# Side-chain swaps in a minibinder against an antibiotic biosynthesis monooxygenase

The target is an antibiotic biosynthesis monooxygenase from Pseudomonadota.

Target sequence: MPFNSITRLRLRSLFTLPAFARETRAIAAQAAAAEGFLGGAVLAEGWMVFWTRTVWESEAAMKAFRDSDAHRASMPKLLDWCSEAMVAHWQGEPESDWSNIHERMTREGRKSNVRRPSRAHEQRSLAPMRRWSPEQPIAAAK

Starting binder sequence: QKKKLSKLSKKKIKIMSKEFPGVDVESGWREALEDDDDDDDDDDDAIRIAITLHVGLKILFGFPIDDSFLKRLLQ

The two are predicted to dock like this:
């Protein structure tokens, strides 16, 4: 069964956006080349909130990607840059509809650590989804 | 209600809004100003915000764009 991972990050400051965007592209390139990666996408929700969805052959494949290379190197930076961070995982059918992904994150999401959490992060509350950009797909290299 | 925008900030928001139709440039601009301790929008803020938004958008959509737009944005 495919293993699914979704993340939602909110930047603490717009002035970190260029650095965040560079790390995001490096992480996407890592995922595209990763063993067991089946595809995914990144979505900007307004200026400050960024969603990722990734699909993997197994949970082990996702964890190997998460704990290595660009993703591993970016984690301390994301801790500083983000005021909100949530993740959710499931086994089964991938979800590509961002409204459904938002609903799942609301229901099942778990907070990740951030150095300076917003009140919304502390309260584990998500704003209603707003959207202005198309997603950026991450194609599996194989 | 909303922070007062300088003439330079309004000019740059207009330029960026033309380049990125459908993008709410003004809301991003105002978010950046909310992080500033100064109550007034000034020309240094406008330049820094314009560079930040432009660079962020270009990197996120995967391609550097030629310098002609950046030159217009910064002039």
């Amino acid at each position: 069964m495919p293993f699914n991972s979704i993340t939602r990050l909110r930047l603490r400051s717009l002035f970190t956006l260029p650095a965040f965007a560079r790390e995001t592209r490096a992480i996407a390139a890592q995922a595209a080349a990763a063993e067991g990666f089946l595809g995914g996408a990144v979505l900007a929700e307004g200026w400050m909130v960024f969603w990722t969805r990734t699909v993997w052959e197994s949970e082990a494949a996702m964890k190997a990607f998460r704990d290595s290379d660009a993703h591993r190197a970016s984690m301390p930076k994301l801790l500083d840059w983000c005021s909100e961070a949530m993740v959710a995982h499931w086994q089964g059918e991938p979800e590509s509809d961002w409204s459904n992904i938002h609903e799942r994150m609301t229901r099942e999401g778990r907070k990740s650590n951030v150095r300076r959490p917003s009140r919304a992060h502390e309260q584990r509350s998500l704003a209603p989804m707003r959207r202005w950009s198309p997603e950026q797909p991450i194609a599996a290299a194989k | 209600q909303k922070k007062k925008l300088s003439k330079l900030s309004k000019k740059k928001i207009k330029i960026m809004s033309k380049e990125f139709p459908g993008v709410d440039v003004e809301s991003g601009w105002r978010e950046a100003l909310e992080d500033d301790d100064d109550d007034d929008d000034d020309d240094d803020d406008a330049i820094r915000i314009a560079i930040t938004l432009h660079v962020g958008l270009k990197i996120l959509f995967g391609f550097p764009i030629d310098d002609s737009f950046l030159k217009r944005l910064l002039q």

All structures and binding outcomes here are computed predictions, not assay results.

## Design 1: L to V at position 53, F to N at position 61

Problem: Can you tell me whether these two helix 3 swaps improve or worsen predicted binding?

Solution: Neither; they look neutral, and the starting binder remains the running best. Its L53 rests on target L14 and W47, and its F61 on target S133 and Q136. Both swaps remove hydrophobic surface, but the variant's pose is too uncertain to explain why no cost shows.

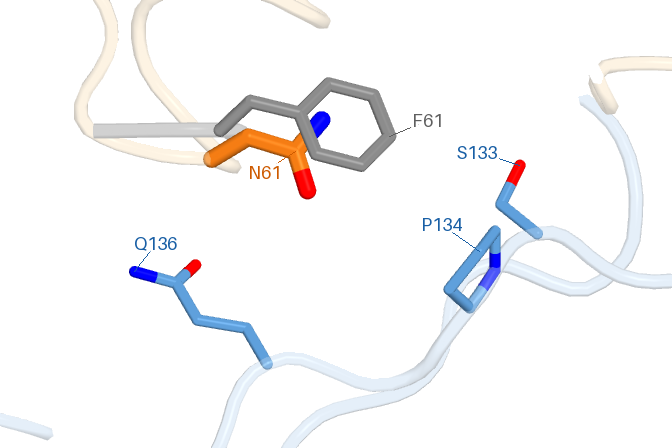
F to N at position 61 beside target S133, P134 and Q136, with the old side chain gray, the new one orange and target residues blue. In every panel, a dashed line is a polar contact in that particular model; the text counts only contacts that most of the models share.

## Design 2: D to M at position 24, V to W at position 55

Problem: Identify the impact of this pair on predicted binding strength.

Solution: Predicted strength decreases, so both are dropped. Binder loop residue D24 makes a backbone hydrogen bond with target W47, while V55 in helix 3 meets target P18. A bulky W may crowd P18, but the swaps come together and yield no reliable pose.

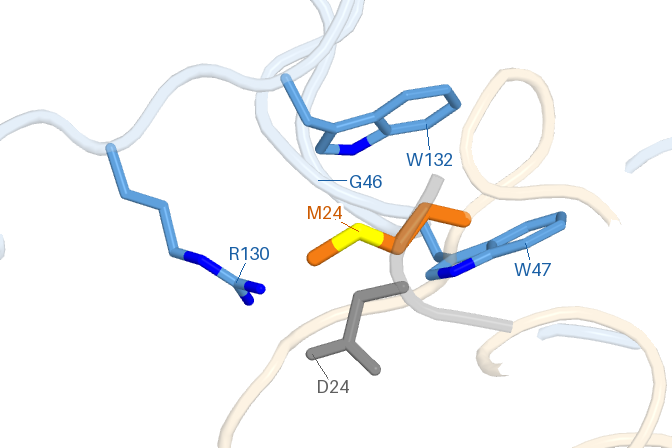
D to M at position 24, overlaid on the earlier pose near target G46, W47 and W132.

## Design 3: G to F at position 28, L to I at position 57, F to R at position 61

Problem: Report the expected binding outcome of these swaps relative to the running best.

Solution: Binding is likely impaired, and none is kept. Binder G28 in helix 2 grazes target L14 and W47, L57 lies against target W47 and W132, and F61 meets target S133 and Q136. A ring may not fit where G28 sits, though the uncertain pose singles out no swap.

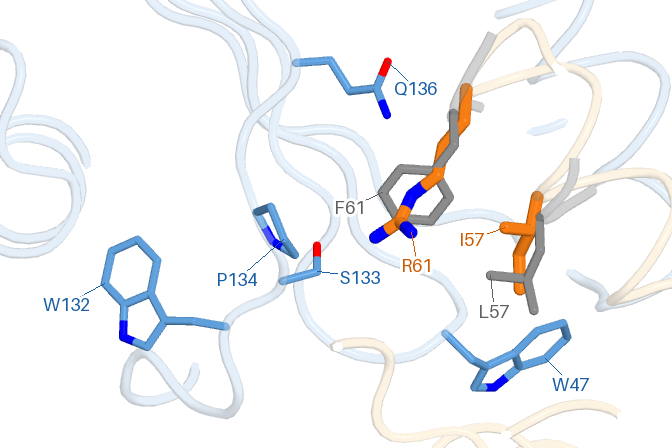
F to R at position 61 and L to I at position 57, with target W47, W132, S133 and Q136.

## Design 4: I to V at position 59

Problem: What is the net effect on predicted binding when helix 3 takes this swap?

Solution: A net gain is predicted, making this the running best. Binder I59 touches A21, R22 and R25 on a target helix; V59, one carbon smaller, keeps A21 and R22. Binder F61 also loses target S133. These losses do not explain the gain.

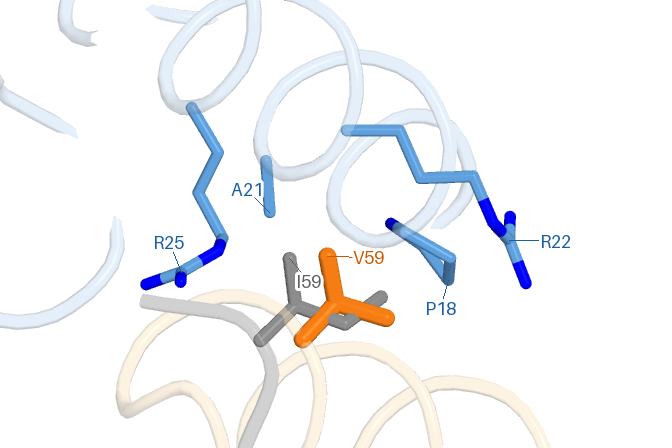
I to V at position 59, facing target A21, R22 and R25.

## Design 5: A to N at position 32, G to Y at position 56

Problem: What happens to predicted affinity when these swaps enter the binder?

Solution: Predicted affinity falls sharply, and both are discarded. Binder A32 in helix 2 sits against hydrophobic target L14 and F15, and G56 in helix 3 skims target L17, P18 and A21. Either larger side chain could force the surfaces apart, but no dependable pose confirms this.

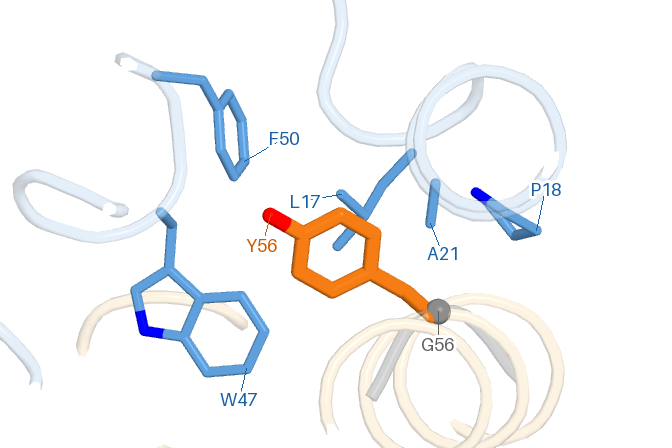
G to Y at position 56, overlaid on the earlier pose near target L17, P18 and A21.

## Design 6: S to E at position 27

Problem: Can you tell me whether this helix 2 swap improves or worsens modelled binding?

Solution: It worsens modelled binding greatly and is dropped. Binder S27 only brushes target W47. The new pose is uncertain, but there may be little room for a larger side chain beside that ring.

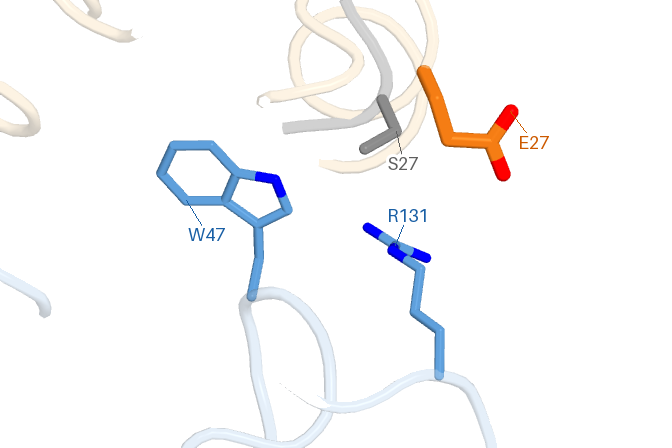
S to E at position 27, overlaid on the earlier pose near target W47 and R131.

## Design 7: R to H at position 48

Problem: Identify the impact of this helix 3 swap on computed binding strength.

Solution: Computed strength decreases, so R stays. Binder R48 lies against target F15. Its long chain and positive charge can both suit an aromatic ring, and the shorter, mostly neutral H may offer less, although its placement is unresolved.

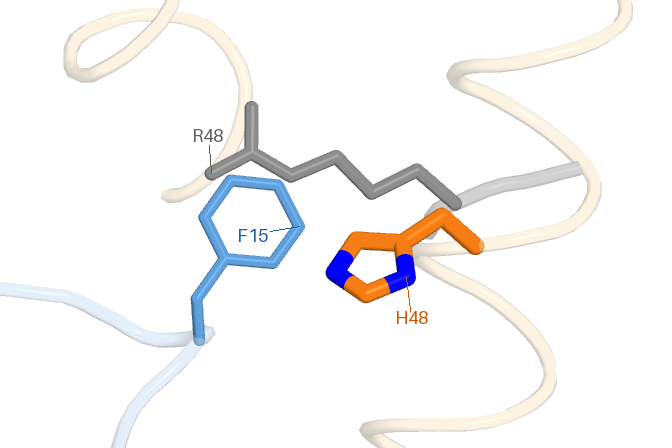
R to H at position 48, next to target F15.

## Design 8: R to E at position 48

Problem: Report the expected binding outcome of this charge reversal relative to the running best.

Solution: Binding is likely impaired, and R stays again. E gives no trustworthy pose to compare with binder R48 on target F15. Both H and E shorten the side chain and give up its positive charge, so either property could matter.

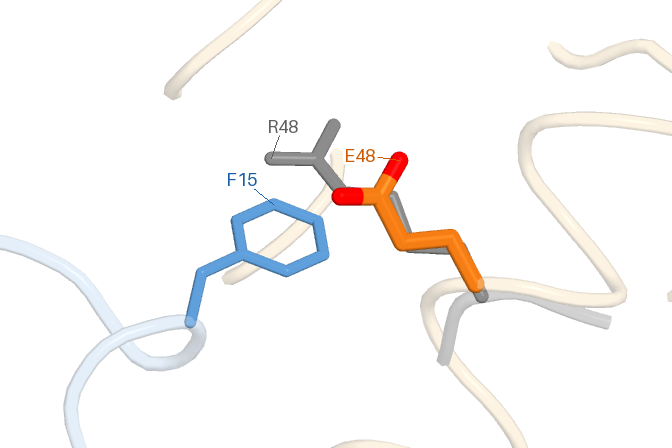
R to E at position 48, next to target F15.

## Design 9: V to K at position 23

Problem: What is the net effect on predicted binding when this loop position changes?

Solution: A net loss is predicted, and the swap is set aside. Binder V23 nestles against target W47. A compact hydrophobic group may suit that spot better than a long, charged one, though where K settles is unclear.

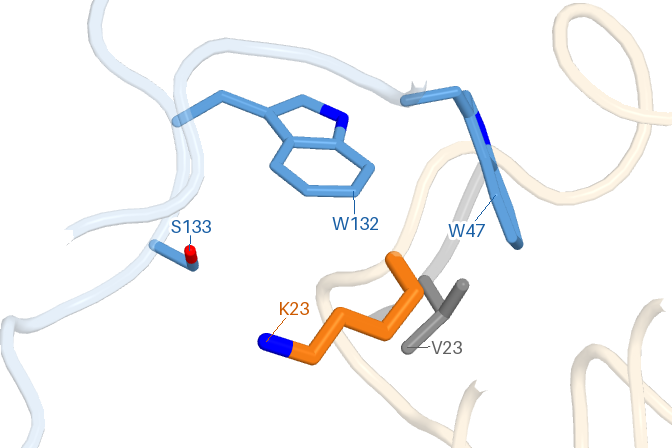
V to K at position 23, with target W47, W132 and S133.

## Design 10: S to I at position 27, I to W at position 49

Problem: What happens to expected affinity when this pair is introduced?

Solution: Expected affinity falls steeply; neither swap is kept. Binder S27 grazes target W47, and I49 in helix 3 contacts target F15. The variant cannot be placed reliably. Crowding at position 27 would fit design 6 too, but the large W could also be responsible.

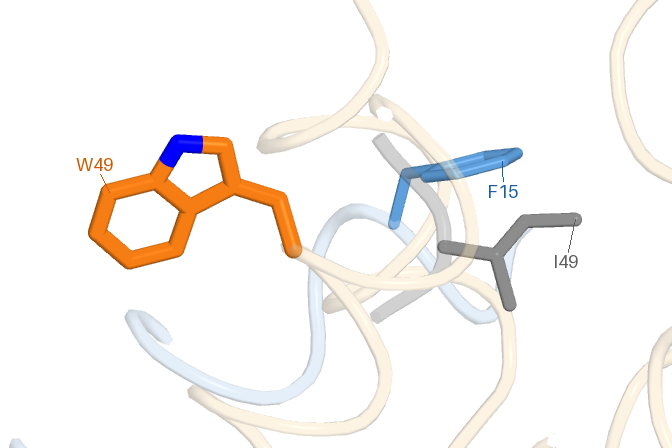
I to W at position 49, overlaid on the earlier pose near target F15.

## Design 11: V to T at position 59

Problem: Can you tell me whether this swap improves or worsens predicted binding?

Solution: It worsens predicted binding, so V stays. Binder V59 rests on target A21 and R22. T has nearly the same shape but trades a methyl for a hydroxyl. Its pose is uncertain, yet I, V and T together suggest a preference for a small, nonpolar group.

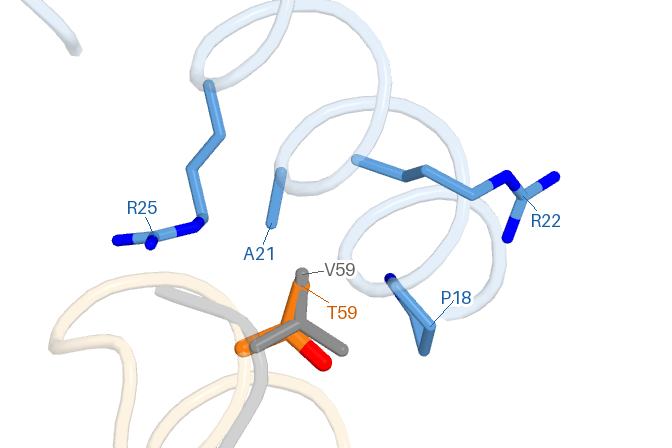
V to T at position 59, facing target A21, R22 and R25.

## Design 12: E to R at position 31, L to I at position 53, I to V at position 65

Problem: Identify the impact of these three swaps on modelled binding strength.

Solution: Modelled strength decreases greatly, and all are dropped. Binder E31 in helix 2 lightly touches target L14, M48 and R130; L53 meets target L14 and W47; loop residue I65 has no consistent contact. R31 might repel target R130, but the swaps are untested separately and the pose is unreliable.

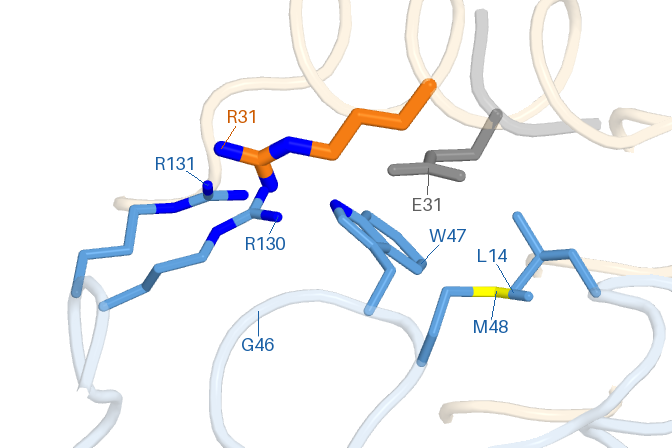
E to R at position 31, overlaid on the earlier pose near target L14, M48 and R130.

## Design 13: T to I at position 52

Problem: Report the expected binding outcome of this helix 3 swap relative to the running best.

Solution: Binding is likely much impaired, so T stays. Binder T52 fits against target F15 and P18. I would seem to suit these nonpolar neighbours, yet yields no convincing pose. Its extra bulk, or the missing hydroxyl, may be the cause.

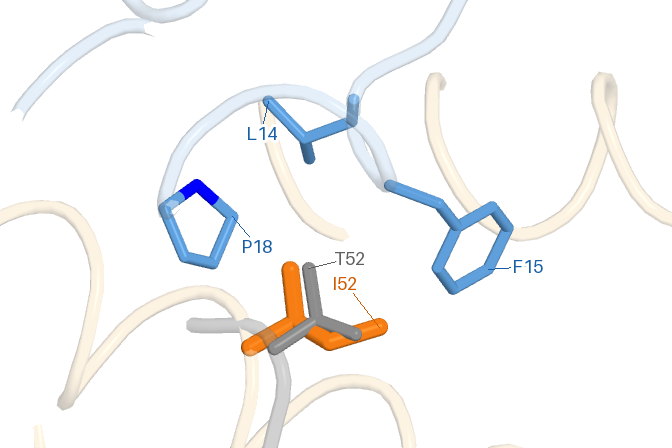
T to I at position 52, with target L14, F15 and P18.

## Design 14: D to N at position 35

Problem: What is the net effect on computed binding when helix 2 takes this swap?

Solution: A large net loss is computed, and N is discarded. Binder D35 touches target S13 and F15 and hydrogen-bonds to the backbone of target L14. Although N's placement is unresolved, a neutral amide plausibly accepts that bond less well than a carboxylate.

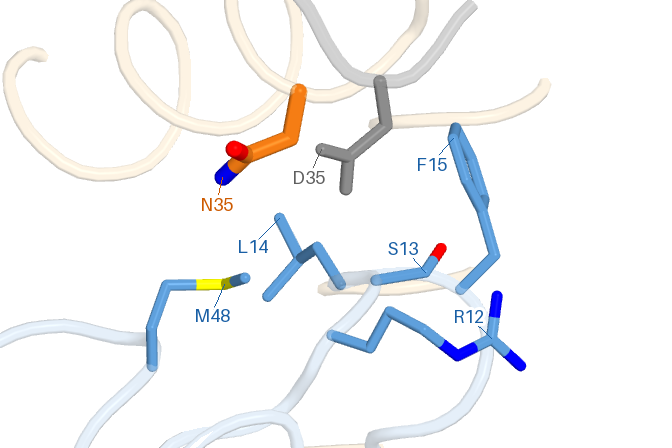
D to N at position 35, beside target S13, L14 and F15.

## Design 15: L to F at position 60, F to R at position 61

Problem: What happens to predicted affinity when these neighbouring helix 3 swaps are introduced?

Solution: Predicted affinity rises markedly, giving a new running best. Binder L60 touches target A21 and F50 and makes a backbone hydrogen bond with target Q136. F60 instead spreads across V42, A44, F50 and Q136 on the target's strands. Like F61, R61 only brushes target R25 and Q136, adding a light touch on S133. The ring's broader hydrophobic contact is the likelier cause, though neither swap is isolated.

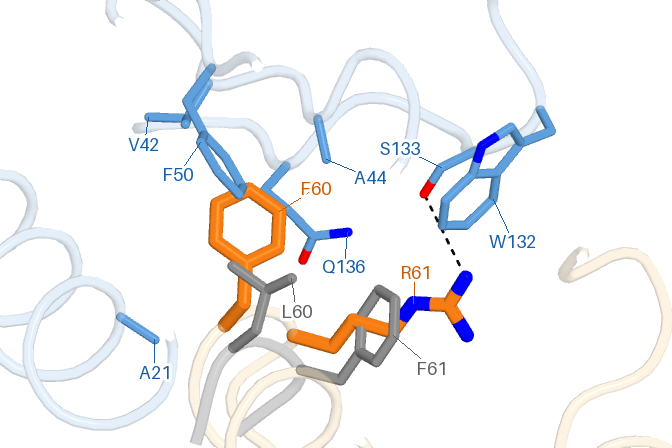
L to F at position 60 and F to R at position 61, with target V42, A44, F50 and Q136.

## Design 16: D to E at position 35

Problem: Can you tell me whether this swap improves or worsens expected binding?

Solution: It improves expected binding and joins the running best. Binder E35 keeps D35's contacts with target S13, F15 and the L14 backbone, adding a hydrogen bond to S13 and packing against L14. Set beside design 14, this suggests that the negative charge matters and extra reach helps.

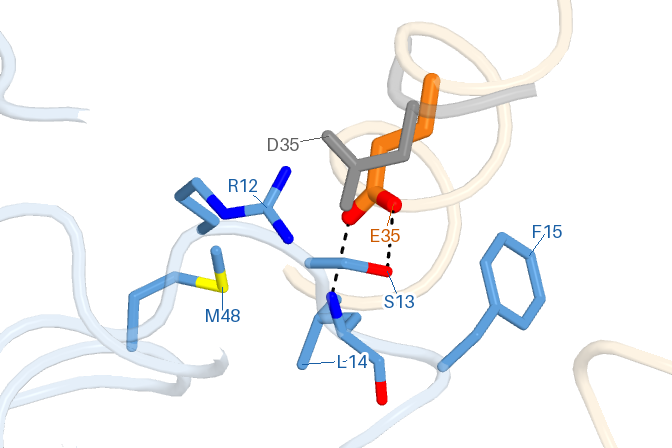
D to E at position 35, beside target S13, L14 and F15.

## Design 17: I to L at position 51, L to I at position 57, R to K at position 61

Problem: Identify the impact of these helix 3 swaps on predicted binding strength.

Solution: Predicted strength increases, and all three carry forward. Binder position 51 still has no consistent contact, and position 57 still meets target W47. Where R61 only grazes the target, K61 hydrogen-bonds to target S133 and the G46 backbone and lies against W47. Those bonds may drive the gain, but K is not tested alone.

Binder F60 also trades target A44 and Q136 for L17 and F20, V59 loses target R22, and binder K58 nears the like-charged target R25.

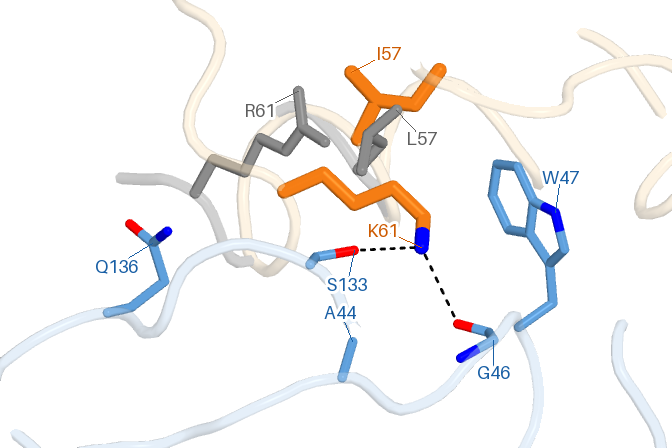
R to K at position 61 and L to I at position 57, with the old binder overlaid on the new pose near target G46, W47 and S133.

## Design 18: V to Y at position 23, V to I at position 25

Problem: Report the expected binding outcome of this pair relative to the running best.

Solution: Binding is likely much impaired, and both are dropped. Binder Y23 extends beyond V23's contact with target W47 to A44, G46 and S133, while I25 in helix 2 presses on W47, which V25 only grazes. The added bulk may displace the binder: the pose shifts, D24 loses its backbone hydrogen bond with target W47, and E35 leaves target F15. New contacts, including a salt bridge from binder E31 to target R130, apparently do not compensate.

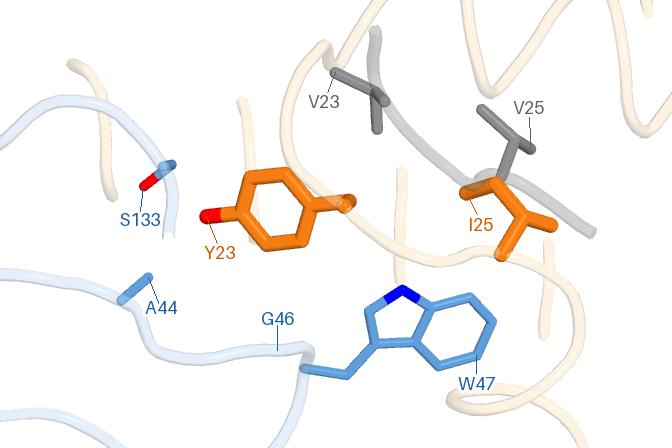
V to Y at position 23 and V to I at position 25, with target A44, G46, W47 and S133.

## Design 19: A to L at position 32, K to R at position 61

Problem: What is the net effect on modelled binding when the running best takes these swaps?

Solution: The model gives a large net loss, so neither is kept. Binder L32 adds target L14 to A32's contact with F15, but binder I49 loses F15 and T52 loses L14, perhaps through crowding. R61 meets only target Q136, giving up K61's hydrogen bonds to target G46 and S133. Either swap could be responsible.

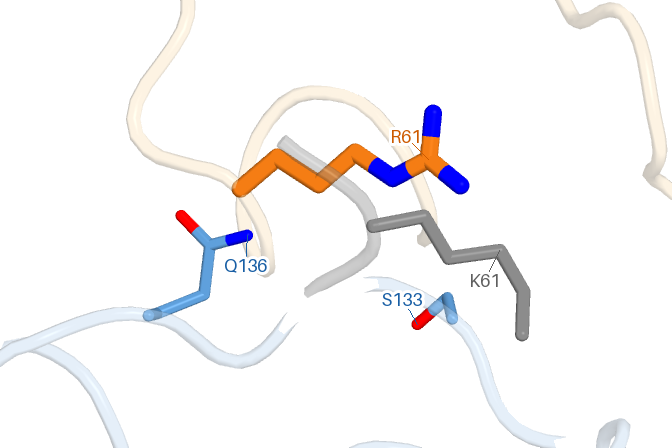
K to R at position 61, with the old binder overlaid on the new pose near target S133 and Q136.

## What this target wants from a binder

Design 17 is the overall best, with a confidently modelled interface and far better predicted binding than the start. It carries E35, L51, I57, V59, F60 and K61.

Final binder sequence: QKKKLSKLSKKKIKIMSKEFPGVDVESGWREALEEDDDDDDDDDDAIRIALTLHVGIKVFKGFPIDDSFLKRLLQ

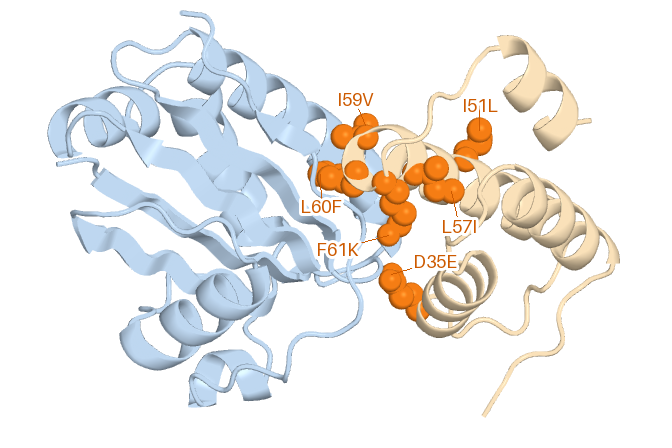
The final complex, with the target pale blue, the binder pale orange and side chains that differ from the start as orange spheres.

Around target S13, L14, F15 and P18, the predictions favor an acidic side chain at binder position 35, E above D, together with a long, positive R48 and a small T52. Binder A32, I49, L53 and V55 complete this largely hydrophobic patch.

At target W47, they favor compact nonpolar packing from binder V23, L53 and I57, alongside D24's backbone hydrogen bond and a K61 that reaches target G46 and S133. Near target A21 they favor a small, nonpolar V59, and an aromatic F60 lying between the target's helix (L17, F20, A21, T24) and strands (V42, F50). Support for F60 and K61 comes only from combined swaps.

The predictions disfavor neutralizing binder position 35, shortening R48 to H or E, making position 59 polar, and enlarging positions 23, 27 or 52. Added bulk at 25, 28, 32, 49, 55 and 56 also looks risky, though it appears only alongside other swaps.